The target is a pyridoxamine 5'-phosphate oxidase family protein from Burkholderiaceae: MPILTAEMLDIIQRTILSFVATINKDGSPNLSPKASLIAHNDALFFADIASPQTIKNILRNPEISINVVDVFSRRGYRFNGRATVLPVGDVDRDFVAEWVWRTNGRDYPVDHVVRIDVREALPLLSPAYRFGAGVSEKGLRETYMAKYGVEKQNQSALE

The starting design is a 65-residue minibinder: SKFEELLKLVLELIEEQALALAEYAGKKTGSKDPKDRKFSIEFDEETWEAAERTAKKMLEEGYFS

Modelled complex:
């Protein structure tokens, strides 16, 4: 039974930055941002470029949590599950590595590829969607882009 | 440059997420002691690469600061 819905796939593709949380030896969380999260065969994958603590943590305790959040529209998902560091020669490892190289160039370092078998996917939504009058995704996006001092070029700028 | 401005923004967003994680960890323990809000971040090469790729994609999509 698939866990990843079309909406989840859409936000993963649109939201480049994801946040991978793993469990340190002392039980504290370790955060590793990723720009390589993809969905394939109802699982999630990311490439490890230089996150040795993340890899050590996964090998010790495979529990993993991944936030994918559009920081402007204040919505996304948290994916909880189990992580597996894929061995060299794994067909899914080769698929993800090839995708990374095609997207970023053949010289892009890929030390490991991690598969996440998702146990649950939880919506992450700003309380504004429940308690704000007339709140829309577009409206929150405009609000938070202004807060962060970011603009986007529009069609009139292309003339 | 526009890229450098977006890169700075992305690094700030990453720091905000790290602070949010520290606050969540503190709430989970019920402690108000800052020492109980330990966390770590994969900061060196991995964070830099993630920020660069994110800023590059934002620039390609027409964002600017």
């Amino acid at each position: 039974m698939p866990i990843l819905t079309a909406e989840m796939l859409d936000i993963i593709q649109r939201t480049i930055l994801s946040f991978v949380a793993t469990i340190n030896k002392d039980g504290s969380p370790n955060l590793s941002p990723k720009a390589s999260l993809i969905a394939h065969n109802d699982a999630l994958f990311f490439a490890d470029i230089a996150s040795p603590q993340t890899i050590k943590n996964i090998l010790r305790n495979p529990e993993i949590s991944i936030n994918v959040v559009d920081v402007f529209s204040r919505r996304g998902y948290r994916f909880n599950g189990r992580a597996t560091v894929l061995p060299v020669g794994d067909v899914d490892r080769d698929f993800v590595a090839e995708w990374v190289w095609r997207t970023n160039g053949r010289d892009y370092p890929v030390d490991h590829v991690v598969r996440i078998d998702v146990r649950e996917a939880l919506p992450l939504l700003s309380p504004a969607y429940r308690f704000g009058a007339g709140v829309s995704e577009k409206g929150l996006r405009e609000t938070y882009m202004a807060k962060y001092g970011v603009e986007k070029q529009n069609q009139s700028a292309l003339e | 440059s526009k890229f450098e401005e977006l890169l700075k923004l992305v690094l700030e967003l990453i720091e905000e997420q790290a602070l949010a994680l520290a606050e969540y960890a503190g709430k989970k323990t019920g402690s108000k002691d800052p020492k109980d809000r330990k966390f770590s971040i994969e900061f060196d090469e991995e964070t830099w690469e993630a920020a660069e790729r994110t800023a590059k994609k934002m620039l390609e999509e027409g964002y600017f600061s």

The site centers on a target sheet carrying F19, L31 and P33, flanked by loops bearing I16, V71 and F72 and by a C-terminal stretch around Y148. The binder lays its first helix across this surface and pairs its short strand with target P29 and L31. Its second helix lies by target K34, and its tail runs alongside target E151 to Q153.

All structures and effects on binding here come from computation, not experiment. Each candidate is built on the best design so far, called the reference, and compared with it. Changes always name binder residues.

The first candidate, S31R, leaves predicted affinity essentially unchanged. The loop serine has no steady contact, while the arginine hydrogen-bonds to the backbone of target D26. That peripheral bond seems to add little here, and the starting design remains the reference.

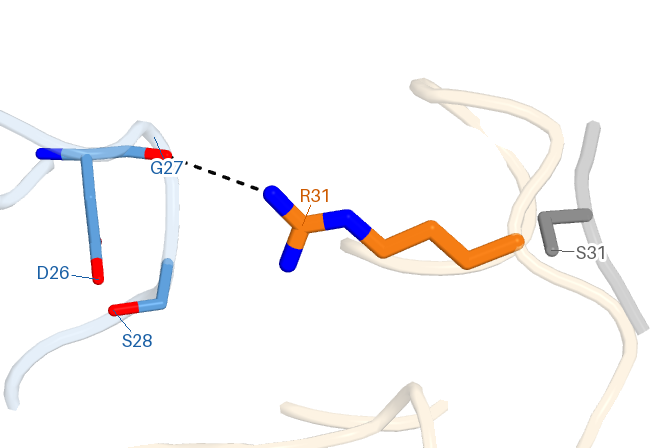
S31R near target D26, G27 and S28, with the old binder laid onto the new pose; the old side chain is gray, the new one orange and target residues blue. The close-ups each come from a single predicted structure, whose polar contacts are dashed; some don't hold up in repeat predictions, and the text doesn't count them.

With I14R+S40Y, predicted affinity decreases sharply, and no reliable binding pose emerges. In the reference, I14 rests on target F19 and P33, and S40 hydrogen-bonds to target N24 and N30. A charge on a nonpolar patch and a large ring in a small polar site are both plausible causes.

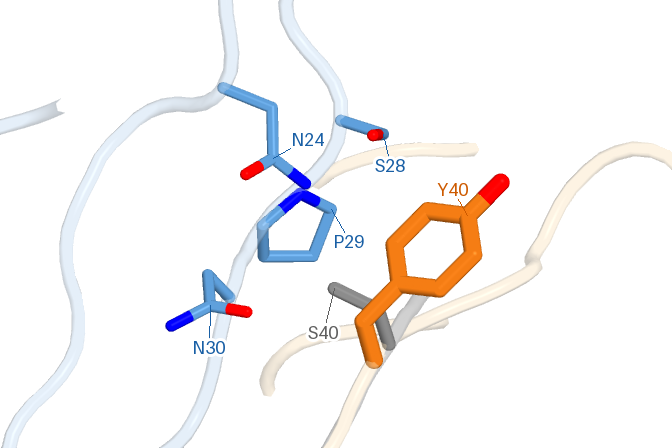
S40Y with target N24, S28, P29 and N30.

Q17E+T54M increases predicted affinity and becomes the reference. In the first helix, glutamate keeps the glutamine's contact with target F19, adds V69 and forms a salt bridge with R74. In the second, methionine packs against target L17, which threonine only grazed. Charge pairing and nonpolar packing may both contribute.

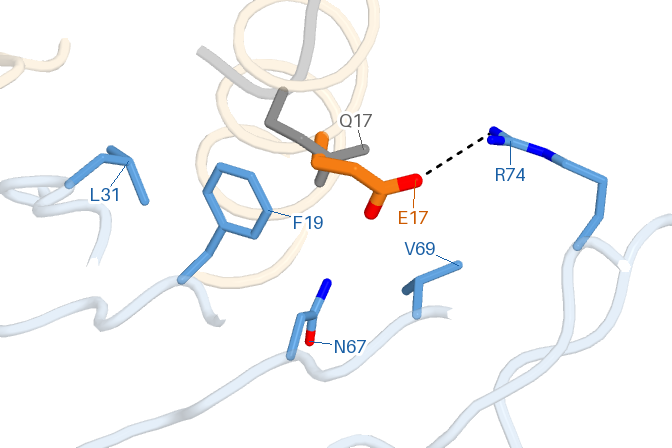
Q17E with target F19, L31, N67, V69 and R74.

E16L+I41L+R53K+K57R brings a large decrease in predicted affinity, with no dependable pose. Binder E16 and I41 make only marginal contact in the reference, while R53 and K57 lie against target I16, and R53 also bonds to the backbone of A35. Most of these swaps look conservative, and the contacts do not explain the loss.

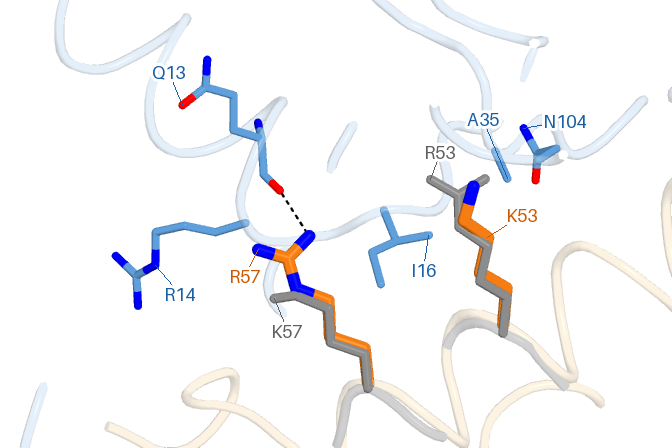
R53K and K57R with target Q13, R14, I16, A35 and N104.

Predicted affinity decreases with S40A+I41M. The strand keeps its backbone pairing, and methionine packs on target L31 more fully than isoleucine did. Alanine, however, has no hydroxyl to bond with target N24 and N30, a likely cost even though it is not tested alone.

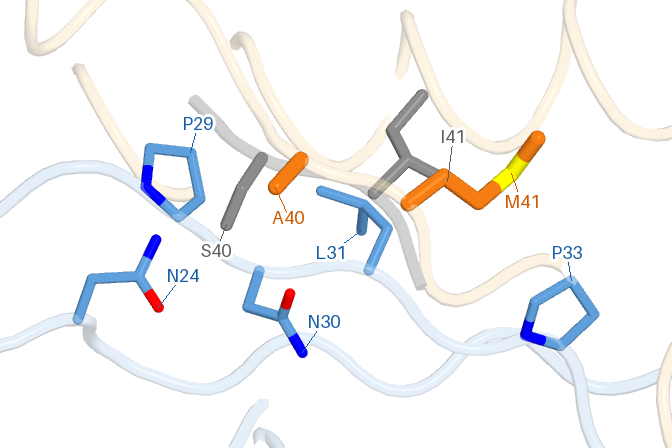
S40A and I41M with target N24, P29, N30, L31 and P33.

For L9V+T29Q+T47A+F64L, predicted affinity increases, and all of these changes carry forward. Valine in the first helix keeps target Y148 and adds F72 and V150. Binder Q29 retains the bond to the backbone of target G27, A47 still sits on target P33, and L64 preserves the tail's backbone pairing with target E151 despite less packing. The gain cannot be assigned to any one change.

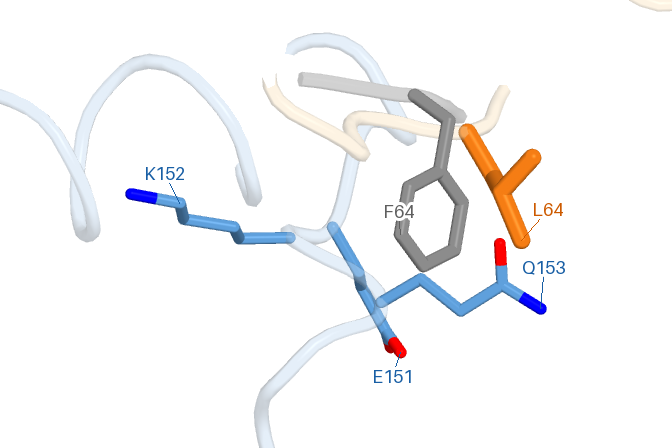
F64L with target E151, K152 and Q153.

M54V makes no appreciable difference to predicted affinity, so methionine stays. Valine maintains the contact with target L17 and also meets I16. This patch apparently accepts either a long or a branched nonpolar side chain.

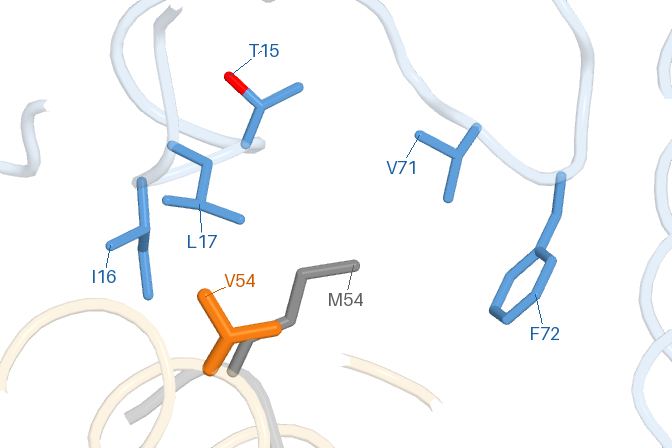
M54V with target T15, I16, L17, V71 and F72.

L13F increases predicted affinity and is kept. The leucine in the first helix touches target V71, F72 and Y148. Phenylalanine holds on to V71 and trades the others for L17, F19, V69 and R74. As the sole change it earns the credit, probably because a broad ring covers this largely nonpolar surface better.

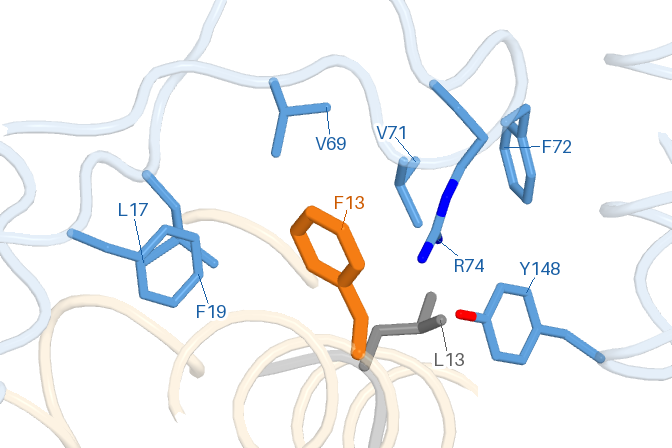
L13F with target L17, F19, V69, V71, F72, R74 and Y148.

Predicted affinity holds about level with S40T, and serine is retained. Threonine makes the same hydrogen bonds to target N24 and N30 and the same backbone pairing. Beside the alanine and tyrosine candidates, this suggests that a small side chain with a hydroxyl suits the position.

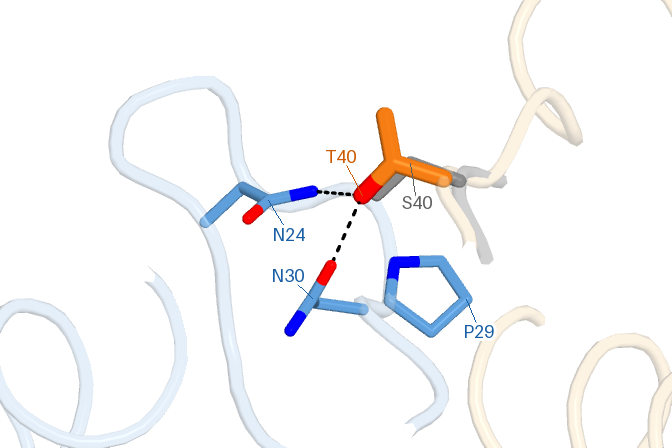
S40T with target N24, P29 and N30.

A25Q+K28E decreases predicted affinity. Near the end of the first helix, glutamine keeps the alanine's contact with target P29, adds A21 and hydrogen-bonds to S65. Glutamate loses the lysine's faint contact with target S65 and N80. The contacts offer no clear explanation, and they show that an added hydrogen bond does not guarantee a gain.

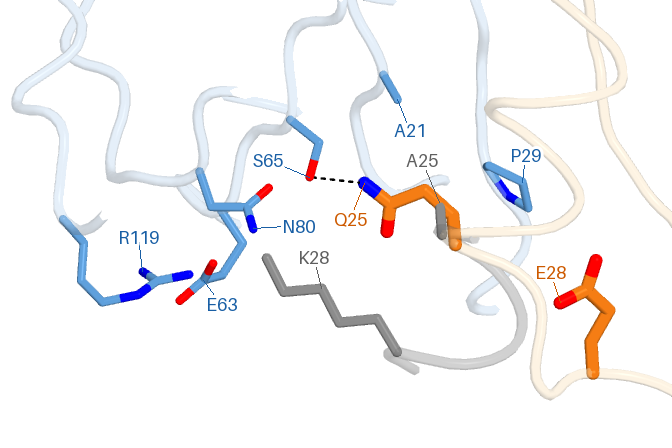
A25Q and K28E with target A21, P29, E63, S65, N80 and R119.

Under A51L+M58F+Y63R+L64E, predicted affinity decreases steeply. The second helix gains some packing, with L51 on target L17 and F58 on target V71 as well as F72, but the tail loses its hold. Binder Y63 had packed against target F72, M145, V150 and K152 and bonded to R141, whereas arginine meets only Q153. Binder E64 loses the backbone pairing with target E151. The loosened tail is the likeliest cause.

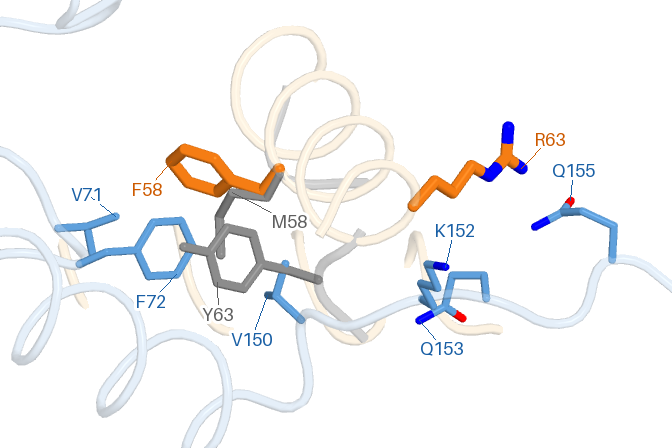
Y63R and M58F with target V71, F72, V150, K152, Q153 and Q155, with the old binder laid onto the new pose.

V10I+F39M gives a decrease in predicted affinity. Binder position 10 only brushes target L17 with either residue. In the loop before the strand, F39 lies on target P29 and L31, while methionine scarcely reaches P29. Losing the ring's packing seems the more probable reason.

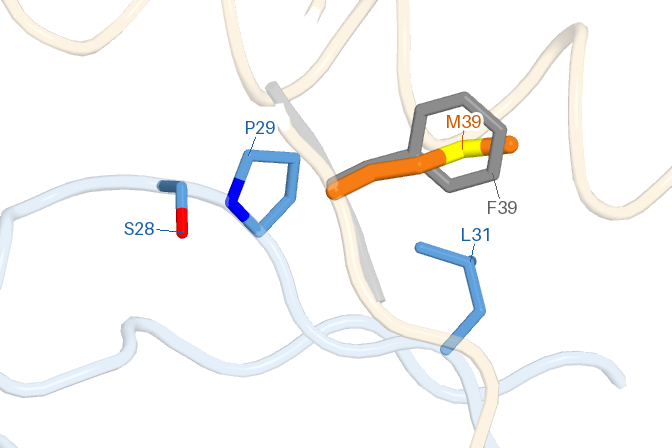
F39M with target S28, P29 and L31.

With E12R, predicted affinity increases, making this the new reference. Both side chains pack against target Y148, but arginine also hydrogen-bonds to the backbone of K147. It can donate to a backbone carbonyl as glutamate cannot, which may explain the gain. Nearby, binder F13 regains target Y148, although binder E16 loses a salt bridge with target R74.

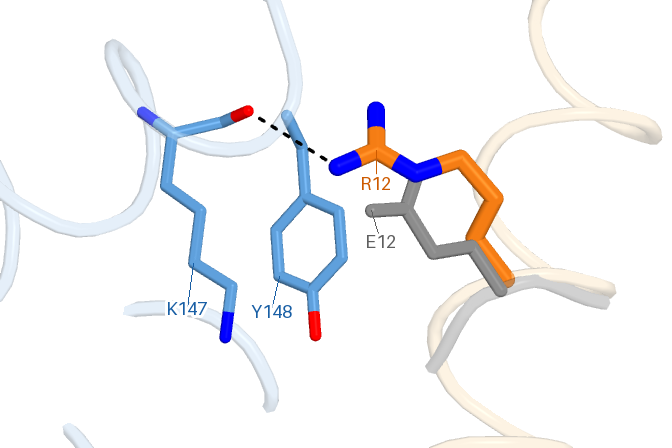
E12R with target K147 and Y148.

R12Y+I14A+A25I+L64W causes a large decrease in predicted affinity. Tyrosine stays on target Y148 but gives up the bond to K147, and alanine keeps target F19 but loses L17. Binder I25 still meets target P29, and W64 adds packing on target E151. With binder F13 and E16 also losing Y148, a weaker seat for the first helix probably outweighs the added bulk elsewhere.

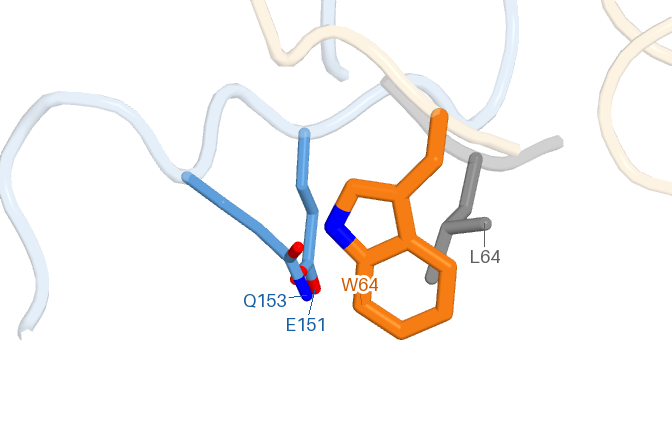
L64W with target E151 and Q153.

Predicted affinity decreases with F39L. Leucine keeps target P29 but not L31, and in the first helix A18 loses target L31 while L21 loses target F19 and N67. This single change agrees with the earlier methionine candidate: the ring appears to fill a space that neither aliphatic side chain does, perhaps also bracing the helix.

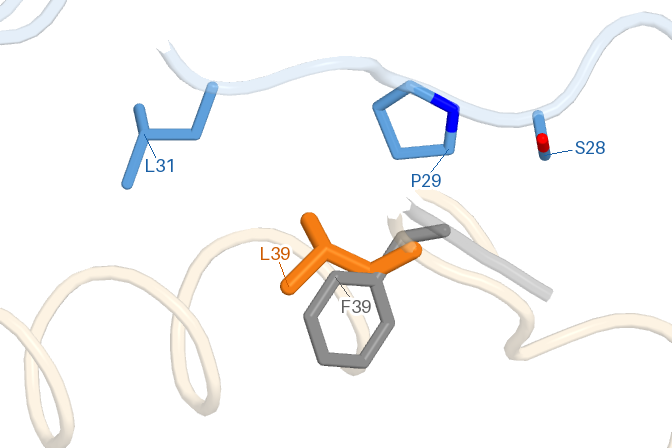
F39L with target S28, P29 and L31.

S31R+A50G increases predicted affinity, and the pair is adopted. Arginine again bonds to the backbone of target D26, now also packing on G27 and S28. Glycine largely gives up the alanine's contacts with target L17 and A35, while nearby binder D44 and E46 gain bonds to the backbone of target A50 and A35, respectively. Removing the methyl may let the second helix settle differently. S31R alone was neutral on the starting design, but A50G is never tested alone, so the credit remains uncertain.

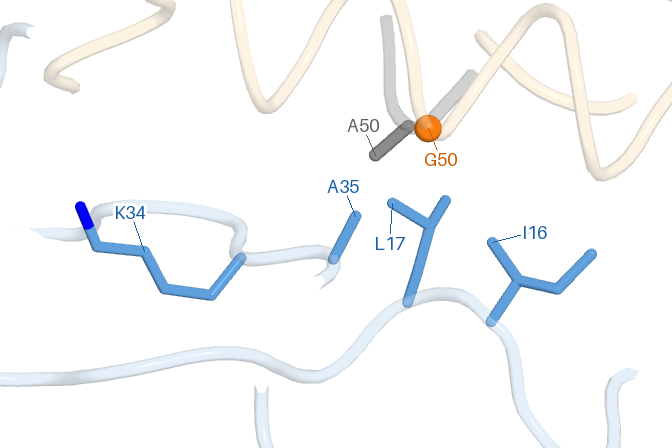
A50G with target I16, L17, K34 and A35.

For F13L+E61K, predicted affinity decreases. Leucine returns to target V71, F72 and Y148, giving up the ring's contacts with F19 and V69, and binder R12 and E16 lose their links to target K147. Position 61, which only skimmed target K152, now bonds through its backbone to Q155. The result fits the earlier preference for phenylalanine, though the lysine could contribute.

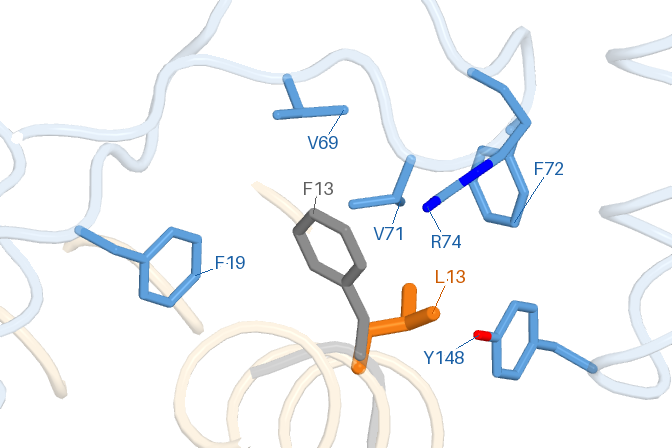
F13L with target F19, V69, V71, F72, R74 and Y148.

E17N decreases predicted affinity. The shorter, neutral asparagine still touches target F19 but loses V69 and the salt bridge with R74. Binder E16 pairs with R74 instead, apparently without making up the difference. Since glutamate also arrived in an improved candidate, replacing glutamine, its charge probably matters along with its reach.

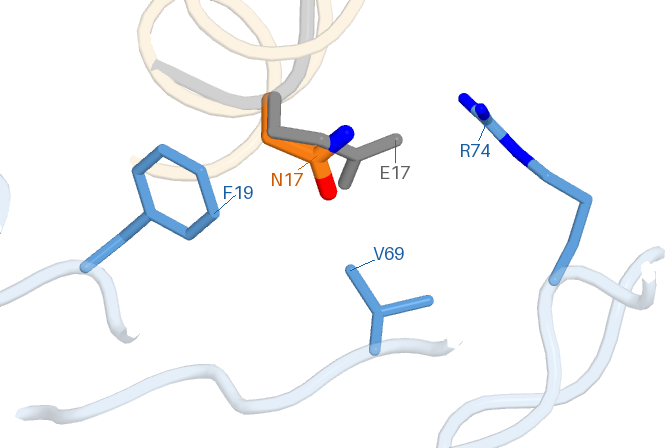
E17N with target F19, V69 and R74.

With R12W+A18W+A47F+R53F, predicted affinity decreases drastically, and no credible pose is found. In the reference, binder A18 and A47 sit directly against target L31 and P33, where large rings may not fit. The changes also remove the arginines that meet target K147 and I16. Crowding is a reasonable guess, but no single cause can be identified.

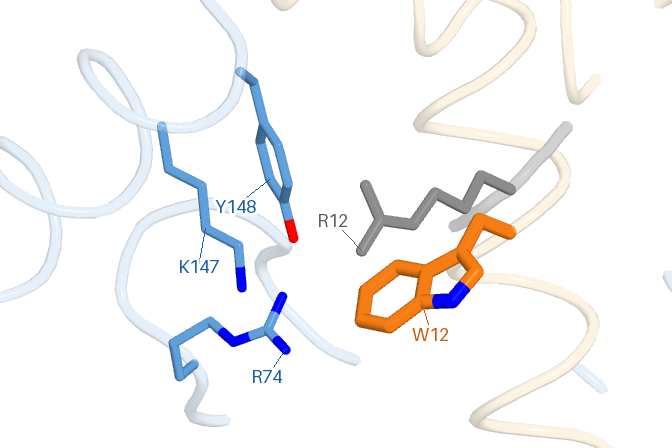
R12W with target R74, K147 and Y148.

The best design overall carries L9V+E12R+L13F+Q17E+T29Q+S31R+T47A+A50G+T54M+F64L. Its interface is modelled with confidence, and its predicted affinity is far higher than that of the starting design.

Its sequence is: SKFEELLKVVLRFIEEEALALAEYAGKKQGRKDPKDRKFSIEFDEEAWEGAERMAKKMLEEGYLS

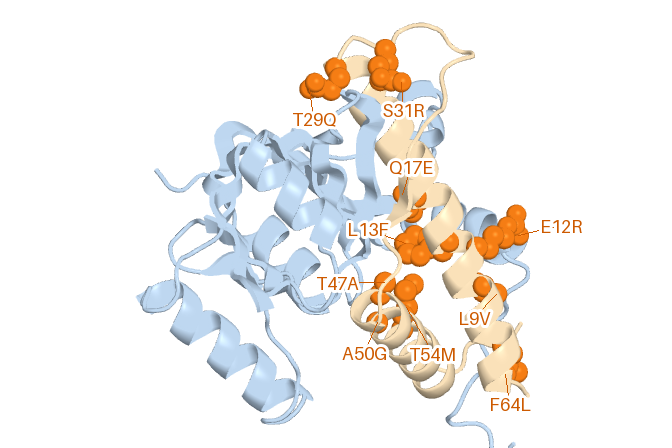
The final complex, with the target pale blue, the binder pale orange and side chains that differ from the start as orange spheres.

The predictions favor a first helix that combines nonpolar packing with well-placed charges. The best-supported choices are phenylalanine at binder position 13 over target F19, V69 and V71, glutamate at 17 beside target R74, and arginine at 12 reaching the backbone of target K147. Around the strand, they favor phenylalanine at 39 against target P29 and L31, and serine or threonine at 40 for target N24 and N30. Position 54 accepts methionine or valine against target L17.

Evidence from combined changes is less certain, but it favors keeping binder I14 on target F19, small residues at 18, 47 and 50, and a tail in which Y63 packs against target M145 and V150 while L64 pairs with target E151. The predictions argue against replacing the rings at 13 and 39 with aliphatic side chains, removing the charge at 17, putting large aromatics into close-fitting sites, and placing charged residues at 14, 63 or 64.